A phenylalanine stood out from a helix of the target, with leucines nearby and a run of strands alongside. It belonged to Hfq, an RNA-binding protein from Jannaschia sp., and the binder facing it was a helical miniprotein of 87 residues. Every structure and outcome here was computed from models of the interface, and none was measured.

The target sequence: MAENKQNLQDAFLNHVRKTKVPVTIFLINGVKLQGVITWFDNFCVLLRRDGQSQLVYKHAISTVMPAQPISLYDGEE

The starting binder: SEEEYITLEEFEELMSEVADELAELADELSPEDSAYVKNLLKIQIYFHVNEYEKAGEKSVSISRLEIFKRHFSEAFNMLIKSLKKKQ

The predicted pose of the binder on its target:
């Protein structure tokens, strides 16, 4: 069962989406994207920057780095 | 064109070793900032393990592992530097 890892991913993505904290997305191909994650599902995130949105597949992501510290726990750990 | 592969379990172990090294660099930060870096490292590793498991992939290429290690190091060194500047 992979439910714990999925729950952590969902919690992290939902947190940065709700707080609108800017992120840097490191792609496997070496490209870095900056913006706000405005939506996600099981396969993709939607990144908004300068009035434009781009769909980024999770499998292409190497690292998602928030620009500012965020609360990573809510008493769940 | 010849790729060497590791298991997903080995990938998680190797990335955890990288995370431990980065966490040592964060030990100079305040307790709150150090804990943040360490928790974020764990979350990022689980992000990737979860994606491989969802895809049914049981192995990761060595070249892919090296890309992740480099990007982890770059991203987290930048984060740690930024947190040091706030002190």
């Amino acid at each position: 069962m992979a439910e714990n890892k999925q729950n952590l991913q969902d919690a992290f993505l939902n947190h940065v989406r709700k707080t609108k904290v800017p992120v840097t997305i490191f792609l496997i191909n070496g490209v870095k994207l900056q913006g706000v994650i405005t939506w996600f599902d099981n396969f993709c995130v939607l990144l908004r920057r300068d009035g434009q949105s781009q769909l980024v597949y999770k499998h292409a992501i190497s690292t998602v780095m928030p620009a500012q510290p965020i609360s990573l726990y809510d008493g769940e750990e | 064109s010849e790729e060497e592969y590791i298991t997903l379990e080995e990938f998680e172990e190797l990335m955890s070793e990288v995370a431990d090294e980065l966490a040592e660099l964060a030990d100079e930060l305040s307790p709150e900032d150090s804990a943040y870096v360490k928790n974020l490292l764990k979350i990022q590793i689980y992000f990737h393990v979860n994606e491989y498991e969802k895809a049914g992939e049981k192995s990761v290429s060595i070249s892919r592992l090296e890309i992740f290690k480099r990007h982890f190091s770059e991203a987290f060194n930048m984060l740690i530097k930024s947190l040091k500047k706030k002190q």

That phenylalanine was the target's Phe12. The binder's second helix lay across it, reaching from the target's Lys5, Gln9 and Lys58 to its Pro69 and Leu72. The third helix covered the target's Phe26, Ile28 and Met65. Each design was made from the best one so far, called the parent, and compared with it.

## Design 1: Leu40 and Phe72

Changing the binder's Leu40 to Lys and Phe72 to Ala was predicted to be severely damaging. Leu40 had nestled among the target's Phe12, Met65 and Pro66, while Phe72 only grazed the target. The edited binder could not be placed reliably. A charge in that greasy patch was a plausible cause, though losing the ring at 72 may also have mattered.

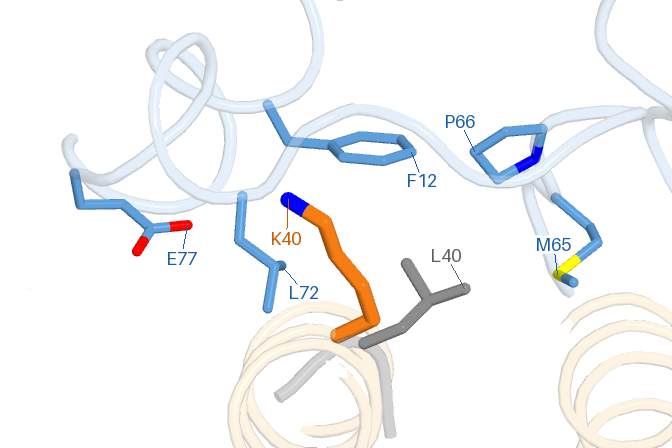
Leu40 to Lys near the target's Phe12, Met65 and Pro66, with the old side chain gray, the new one orange and target residues blue. Throughout, dashed lines are the polar contacts of just the one model drawn; the discussion ignores those that don't recur across predictions.

## Design 2: Asp27 and Phe47

Asp27 to Ala with Phe47 to Trp was predicted to improve binding greatly. Position 27 made no lasting contact either way. Phe47 had touched the target's Gln9, Leu13 and Lys58, and Trp also reached Phe12, Ile61 and Val64. A backbone hydrogen bond to Gln9 gave way to a bond with the target's Lys58 backbone, and the binder's His48 lost its bond to the Ile61 backbone. The larger ring probably filled a hydrophobic pocket more completely. This design became the parent.

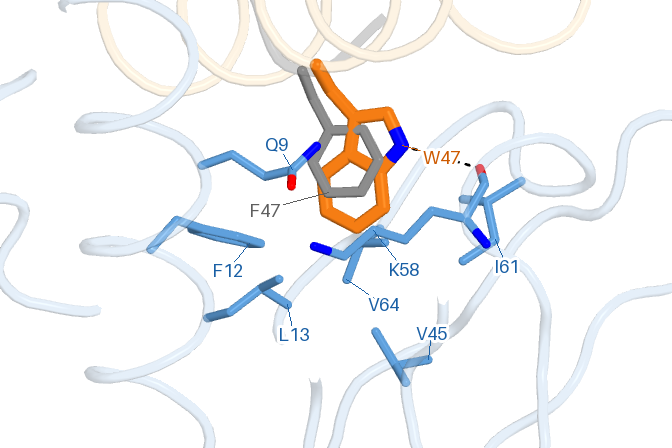
Phe47 to Trp among the target's Phe12, Leu13, Lys58, Ile61 and Val64.

## Design 3: Arg64 and Lys86

Arg64 to Lys and Lys86 to Arg were predicted to be tolerated, with no real change. Lys64 leaned on the target's Ile28 as Arg had, and position 86 still only brushed its Pro69. Both swaps preserved a long, positive side chain. The parent was kept.

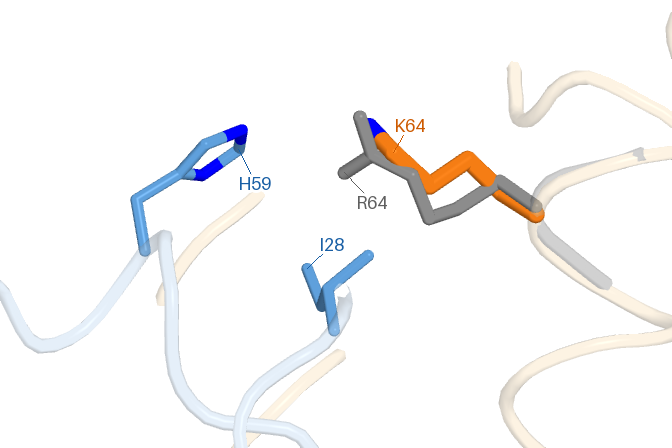
Arg64 to Lys beside the target's Ile28 and His59.

## Design 4: Arg64 and Glu74

With Arg64 to Tyr and Glu74 to Ile, predicted affinity was much lower. Tyr64 left the target's Ile28, and Ile74 gave up both the contact with its Phe26 and the salt bridge to its Lys32. The binder's His71 also lost a hydrogen bond to the target's Ser62. Either edit could have loosened the third helix's hold.

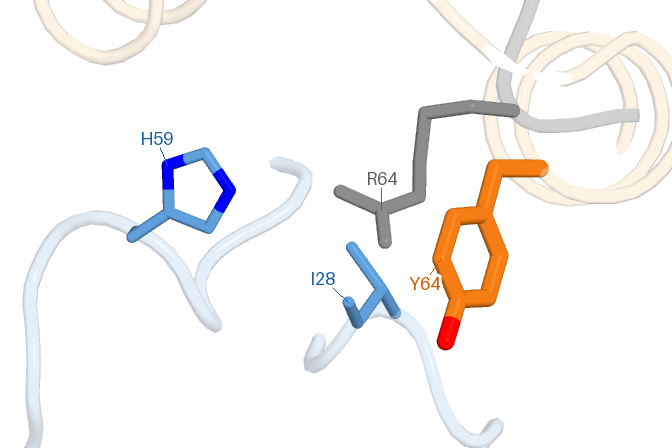
Arg64 to Tyr near the target's Ile28 and His59.

## Design 5: Leu40 and Phe72

Leu40 to Lys, now with Phe72 to Tyr, was predicted to impair binding severely. Again no trustworthy arrangement of the complex emerged. Keeping a ring at 72 had not helped, which strengthened the suspicion that the target's Phe12 and Met65 needed a nonpolar partner at binder position 40.

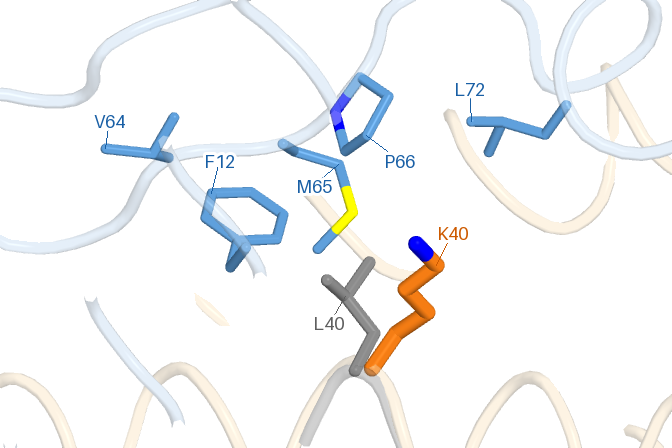
Leu40 to Lys beside the target's Phe12, Val64, Met65 and Pro66.

## Design 6: Asn39 and Trp47

Asn39 to Ser and Trp47 to Phe were together predicted to be highly damaging. Position 39 was marginal to the interface before and after. Phe47 regained the backbone bond to the target's Gln9, but lost Phe12, Val64 and the bond to the Lys58 backbone. Phe lacks tryptophan's bulk and ring NH, and this mirror image of design 2 pointed to Trp47 as the likely source of that gain.

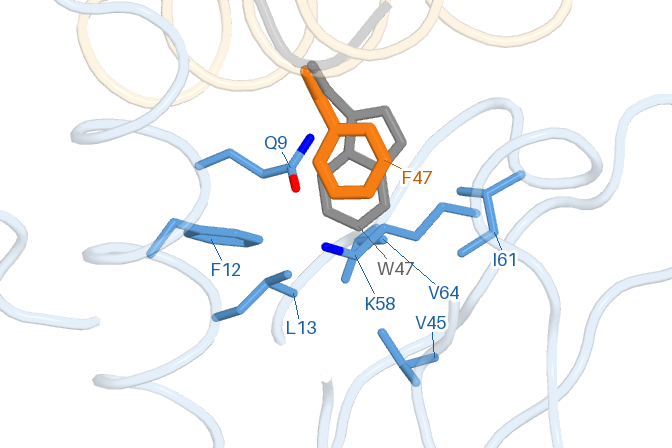
Trp47 to Phe among the target's Gln9, Phe12, Lys58 and Val64.

## Design 7: Glu51 and Lys54

Predicted affinity fell steeply with Glu51 to Ile and Lys54 to Arg. Ile51 touched the target's Lys58 and His59 but could not hydrogen bond to its Gln9. Arg54 held the backbone of the target's Asn42 while losing the other hydrogen bond to that residue. Removing the acid may also have exposed repulsion between binder position 54 and the target's Lys58.

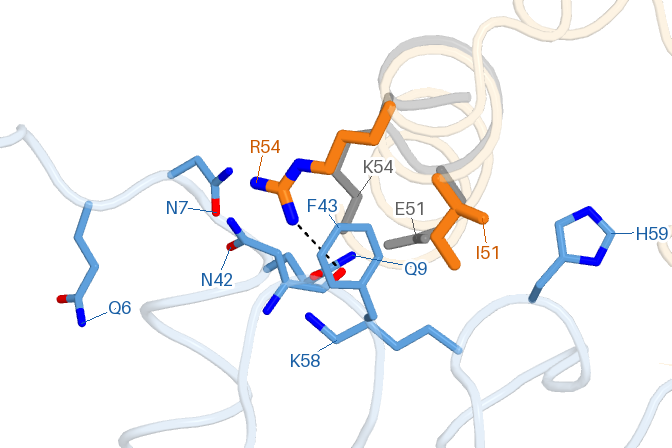
Lys54 to Arg and Glu51 to Ile near the target's Gln9, Asn42, Lys58 and His59.

## Design 8: Trp47 and Glu74

Trp47 to Asn with Glu74 to Phe was predicted to impair binding drastically. The model gave no dependable placement, so new contacts could not be read. A small polar residue would presumably leave the pocket by the target's Phe12 unfilled, and Phe could not form a salt bridge with its Lys32.

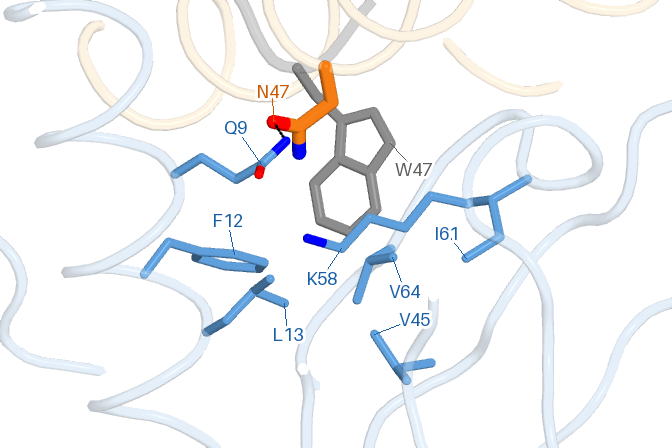
Trp47 to Asn among the target's Phe12, Leu13, Ile61 and Val64.

## Design 9: Tyr36 and Tyr46

After Tyr36 to Trp and Tyr46 to Glu, predicted affinity was far lower. Trp36 traded the target's Leu72 for Gln68 and a hydrogen bond to the Ile70 backbone. Glu46 kept the target's Leu8 but lost Lys5, despite their opposite charges. The binder's Trp47 also lost its bond to the Lys58 backbone. The blame could not be divided between the edits.

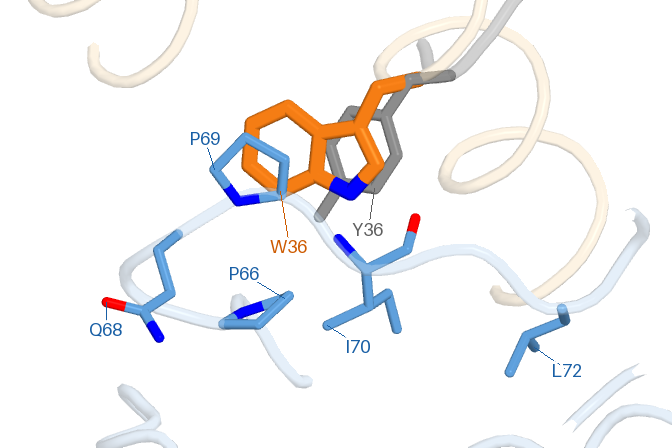
Tyr36 to Trp along the target's Gln68, Pro69, Ile70 and Leu72.

## Design 10: Glu51 and Glu74

The pairing of Glu51 to Asn and Glu74 to Met was predicted to be strongly damaging. Asn51 still hydrogen bonded to the target's Gln9, and Met74 still touched its Phe26. But the salt bridge to the target's Lys32 vanished, as did backbone bonds from the binder's Trp47 and Lys54, although others formed. Both edits removed an acid near a target lysine, suggesting that charge mattered beyond contact alone.

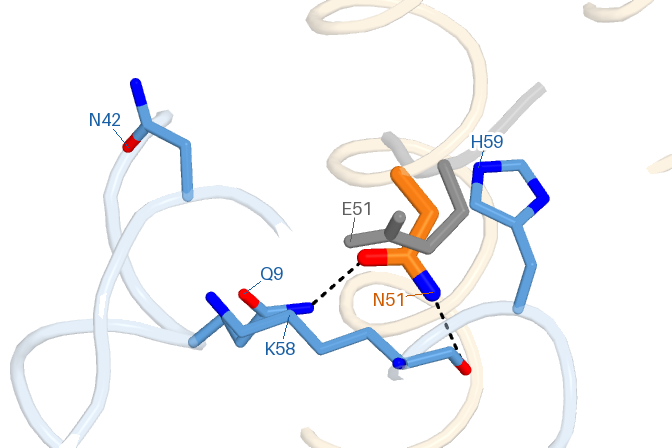
Glu51 to Asn beside the target's Gln9, Lys58 and His59.

## Design 11: Phe72 and Phe76

Phe72 to Leu and Phe76 to Ala were predicted to impair binding. Leu72, like Phe, scarcely reached the target, while Ala76 lost the contact with its Met65. Methionine sits well against aromatic rings, so that loss offered a reasonable explanation.

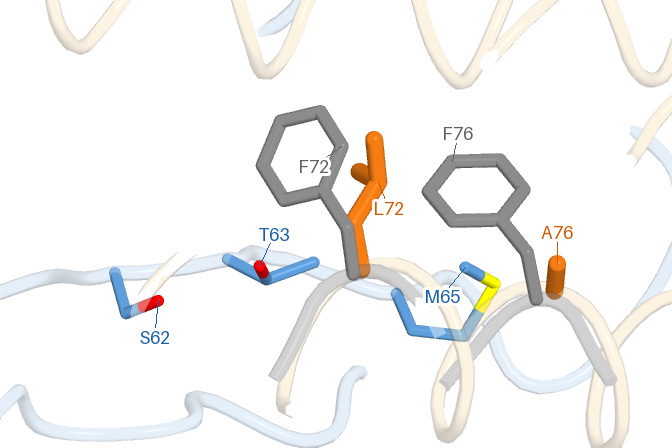
Phe76 to Ala and Phe72 to Leu near the target's Ser62, Thr63 and Met65.

## Design 12: Glu53 and Phe76

Glu53 to Ala with Phe76 to Trp left predicted affinity much lower. Glu53 had only skimmed the target's Ala2. Trp76, although larger, failed to hold the target's Met65, and the binder's Trp47 slipped away from Phe12. The bulkier ring may have shifted how the helices sat.

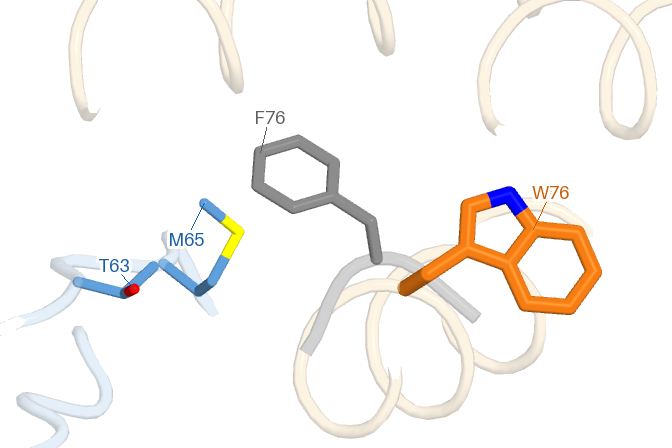
Phe76 to Trp near the target's Thr63 and Met65.

## Design 13: Gln44 and Phe68

Gln44 to Asn and Phe68 to Tyr were predicted to be advantageous. Asn44 kept the hydrogen bond to the target's Val64 backbone with a shorter side chain, and Tyr68 kept Phe's contacts with its Ile28 and Ser62. The binder's Asn39 and Ile43 newly met the target's Leu72 and Leu8, respectively. The second helix may have settled closer, but neither edit could be credited alone. Both entered the new parent.

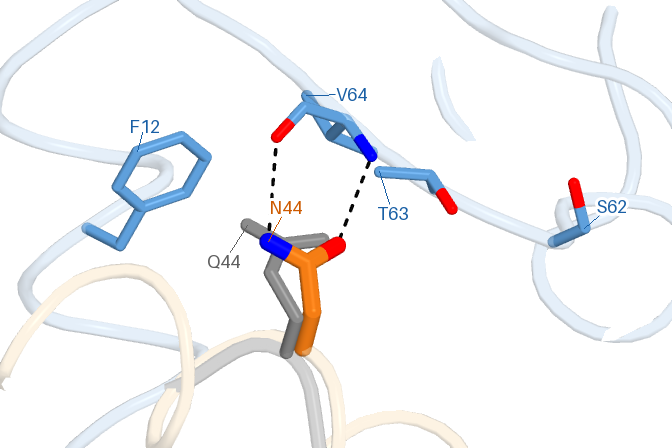
Gln44 to Asn beside the target's Thr63 and Val64.

## Design 14: Tyr46 and Glu74

Predicted affinity was lower with Tyr46 to Phe and Glu74 to Asp. Phe46 preserved the contacts with the target's Lys5 and Leu8. Asp74 kept the charge but, one carbon shorter, apparently could not reach the target's Lys32 or Phe26.

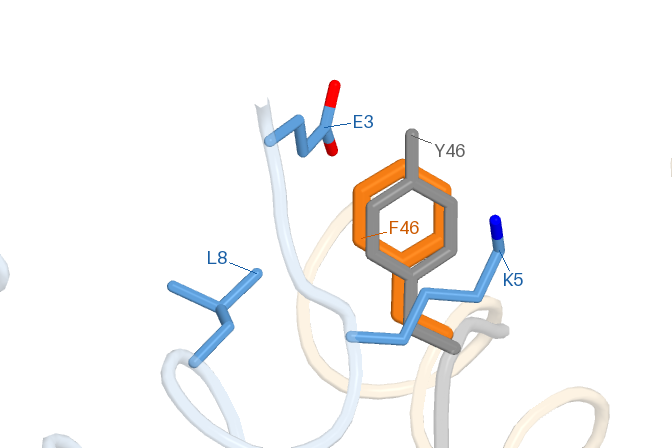
Tyr46 to Phe beside the target's Lys5 and Leu8.

## Design 15: Glu51 and Glu57

Glu51 to Ala and Glu57 to Asn were predicted to impair binding markedly. Ala51 lost the hydrogen bond to the target's Gln9, and position 57 lost a faint contact with its His59. Amid wider rearrangement, the binder's Trp47 released the target's Lys58 backbone and Leu40 left Met65. Once more, acids had been removed near a positive part of the target.

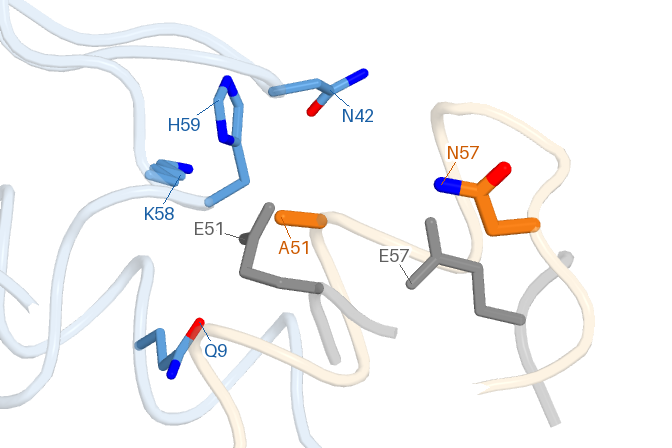
Glu51 to Ala and Glu57 to Asn near the target's Gln9, Lys58 and His59.

## Design 16: Ala35 and Tyr46

Ala35 to Lys with Tyr46 to Phe was predicted to be tolerated, leaving binding about level. Lys35 formed a salt bridge to the target's Glu77, and Phe46 again kept its Lys5 and Leu8. Unless the edits offset each other, the hydroxyl at 46 was dispensable, making Asp74 the likelier problem in design 14. The parent stayed unchanged.

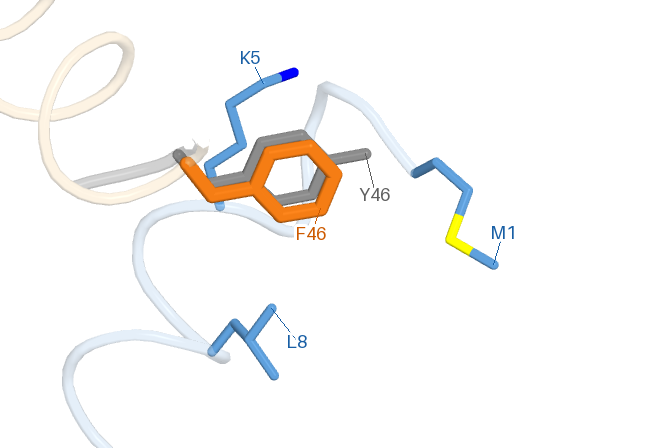
Tyr46 to Phe near the target's Met1, Lys5 and Leu8.

## Design 17: Ala35 and His48

Ala35 to Lys, this time with His48 to Val, was predicted to improve binding. Lys35 made no persistent target contact here. Val48 rested against the target's Ser62 without histidine's hydrogen bond to that backbone, and the binder's Lys54 gained a bond to the target's Gln6. A compact side chain at 48 may have fitted better, though the contacts did not fully explain the gain. Both edits were carried forward.

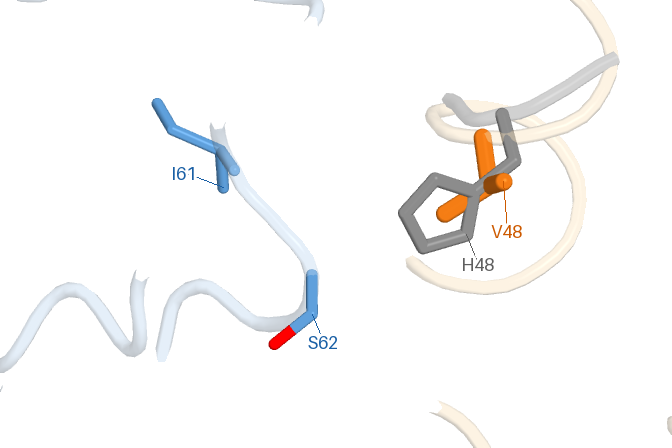
His48 to Val beside the target's Ile61 and Ser62.

## Design 18: Glu51 and Phe76

With Glu51 to Arg and Phe76 to Tyr, predicted affinity dropped sharply. Arg51 exchanged the bond to the target's Gln9 for bonds to its Lys58 and Ile61 backbones, but put a positive charge beside Lys58. Tyr76 lost the target's Met65, and the binder's Trp47 lost its backbone bond to Lys58. Either edit could have been costly.

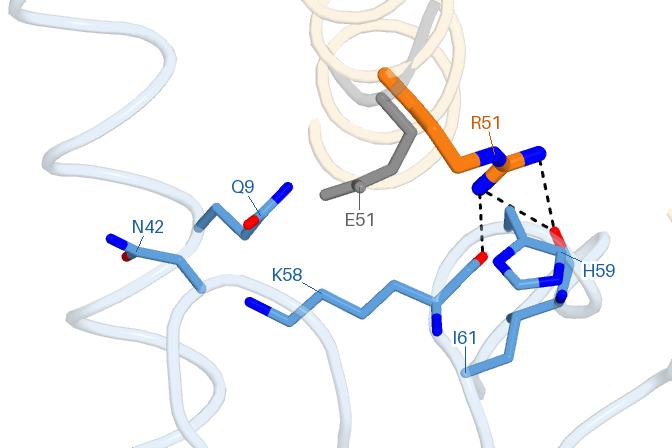
Glu51 to Arg among the target's Gln9, Lys58, His59 and Ile61.

## The overall result

The best was design 17, with predicted affinity far higher than the start and a confidently modelled interface. It carried Asp27 to Ala, Ala35 to Lys, Gln44 to Asn, Phe47 to Trp, His48 to Val and Phe68 to Tyr.

Its sequence: SEEEYITLEEFEELMSEVADELAELAAELSPEDSKYVKNLLKINIYWVVNEYEKAGEKSVSISRLEIYKRHFSEAFNMLIKSLKKKQ

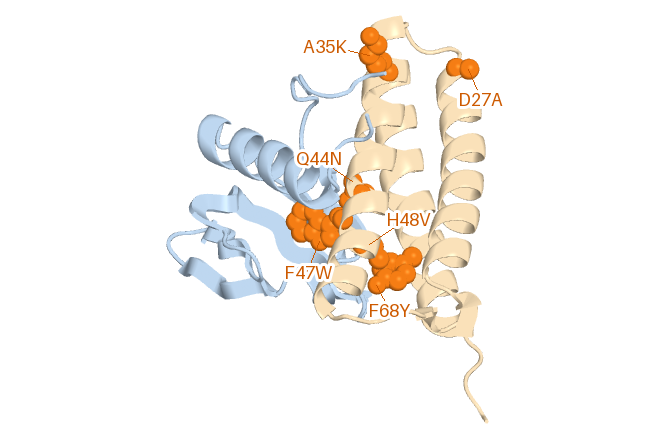
The final complex, with the target pale blue, the binder pale orange and side chains that differ from the start as orange spheres.

Because edits came in pairs, preferences at single positions remained inferences. Above all, the predictions favored a hydrophobic center against the target's Phe12: Trp at binder position 47, filling the pocket and bonding to the Lys58 backbone, flanked by Leu40 and Ile43. Around it, they favored the binder's Tyr36 along the target's Pro69 and Leu72, Tyr or Phe at 46 against Lys5 and Leu8, and compact Asn44 and Val48 against the strand.

Toward the edges, the predictions favored the binder's Glu51 beside the target's Gln9 and Lys58, with Lys54 bonding to Asn42. On the third helix they favored Glu74, long enough to reach the target's Lys32, Phe76 against Met65, and Arg or Lys at 64 alongside Tyr68 against Ile28. They disfavored designs with a charge at 40, a smaller residue at 47, or any of the replacements tried for Glu51, Glu74 and Phe76.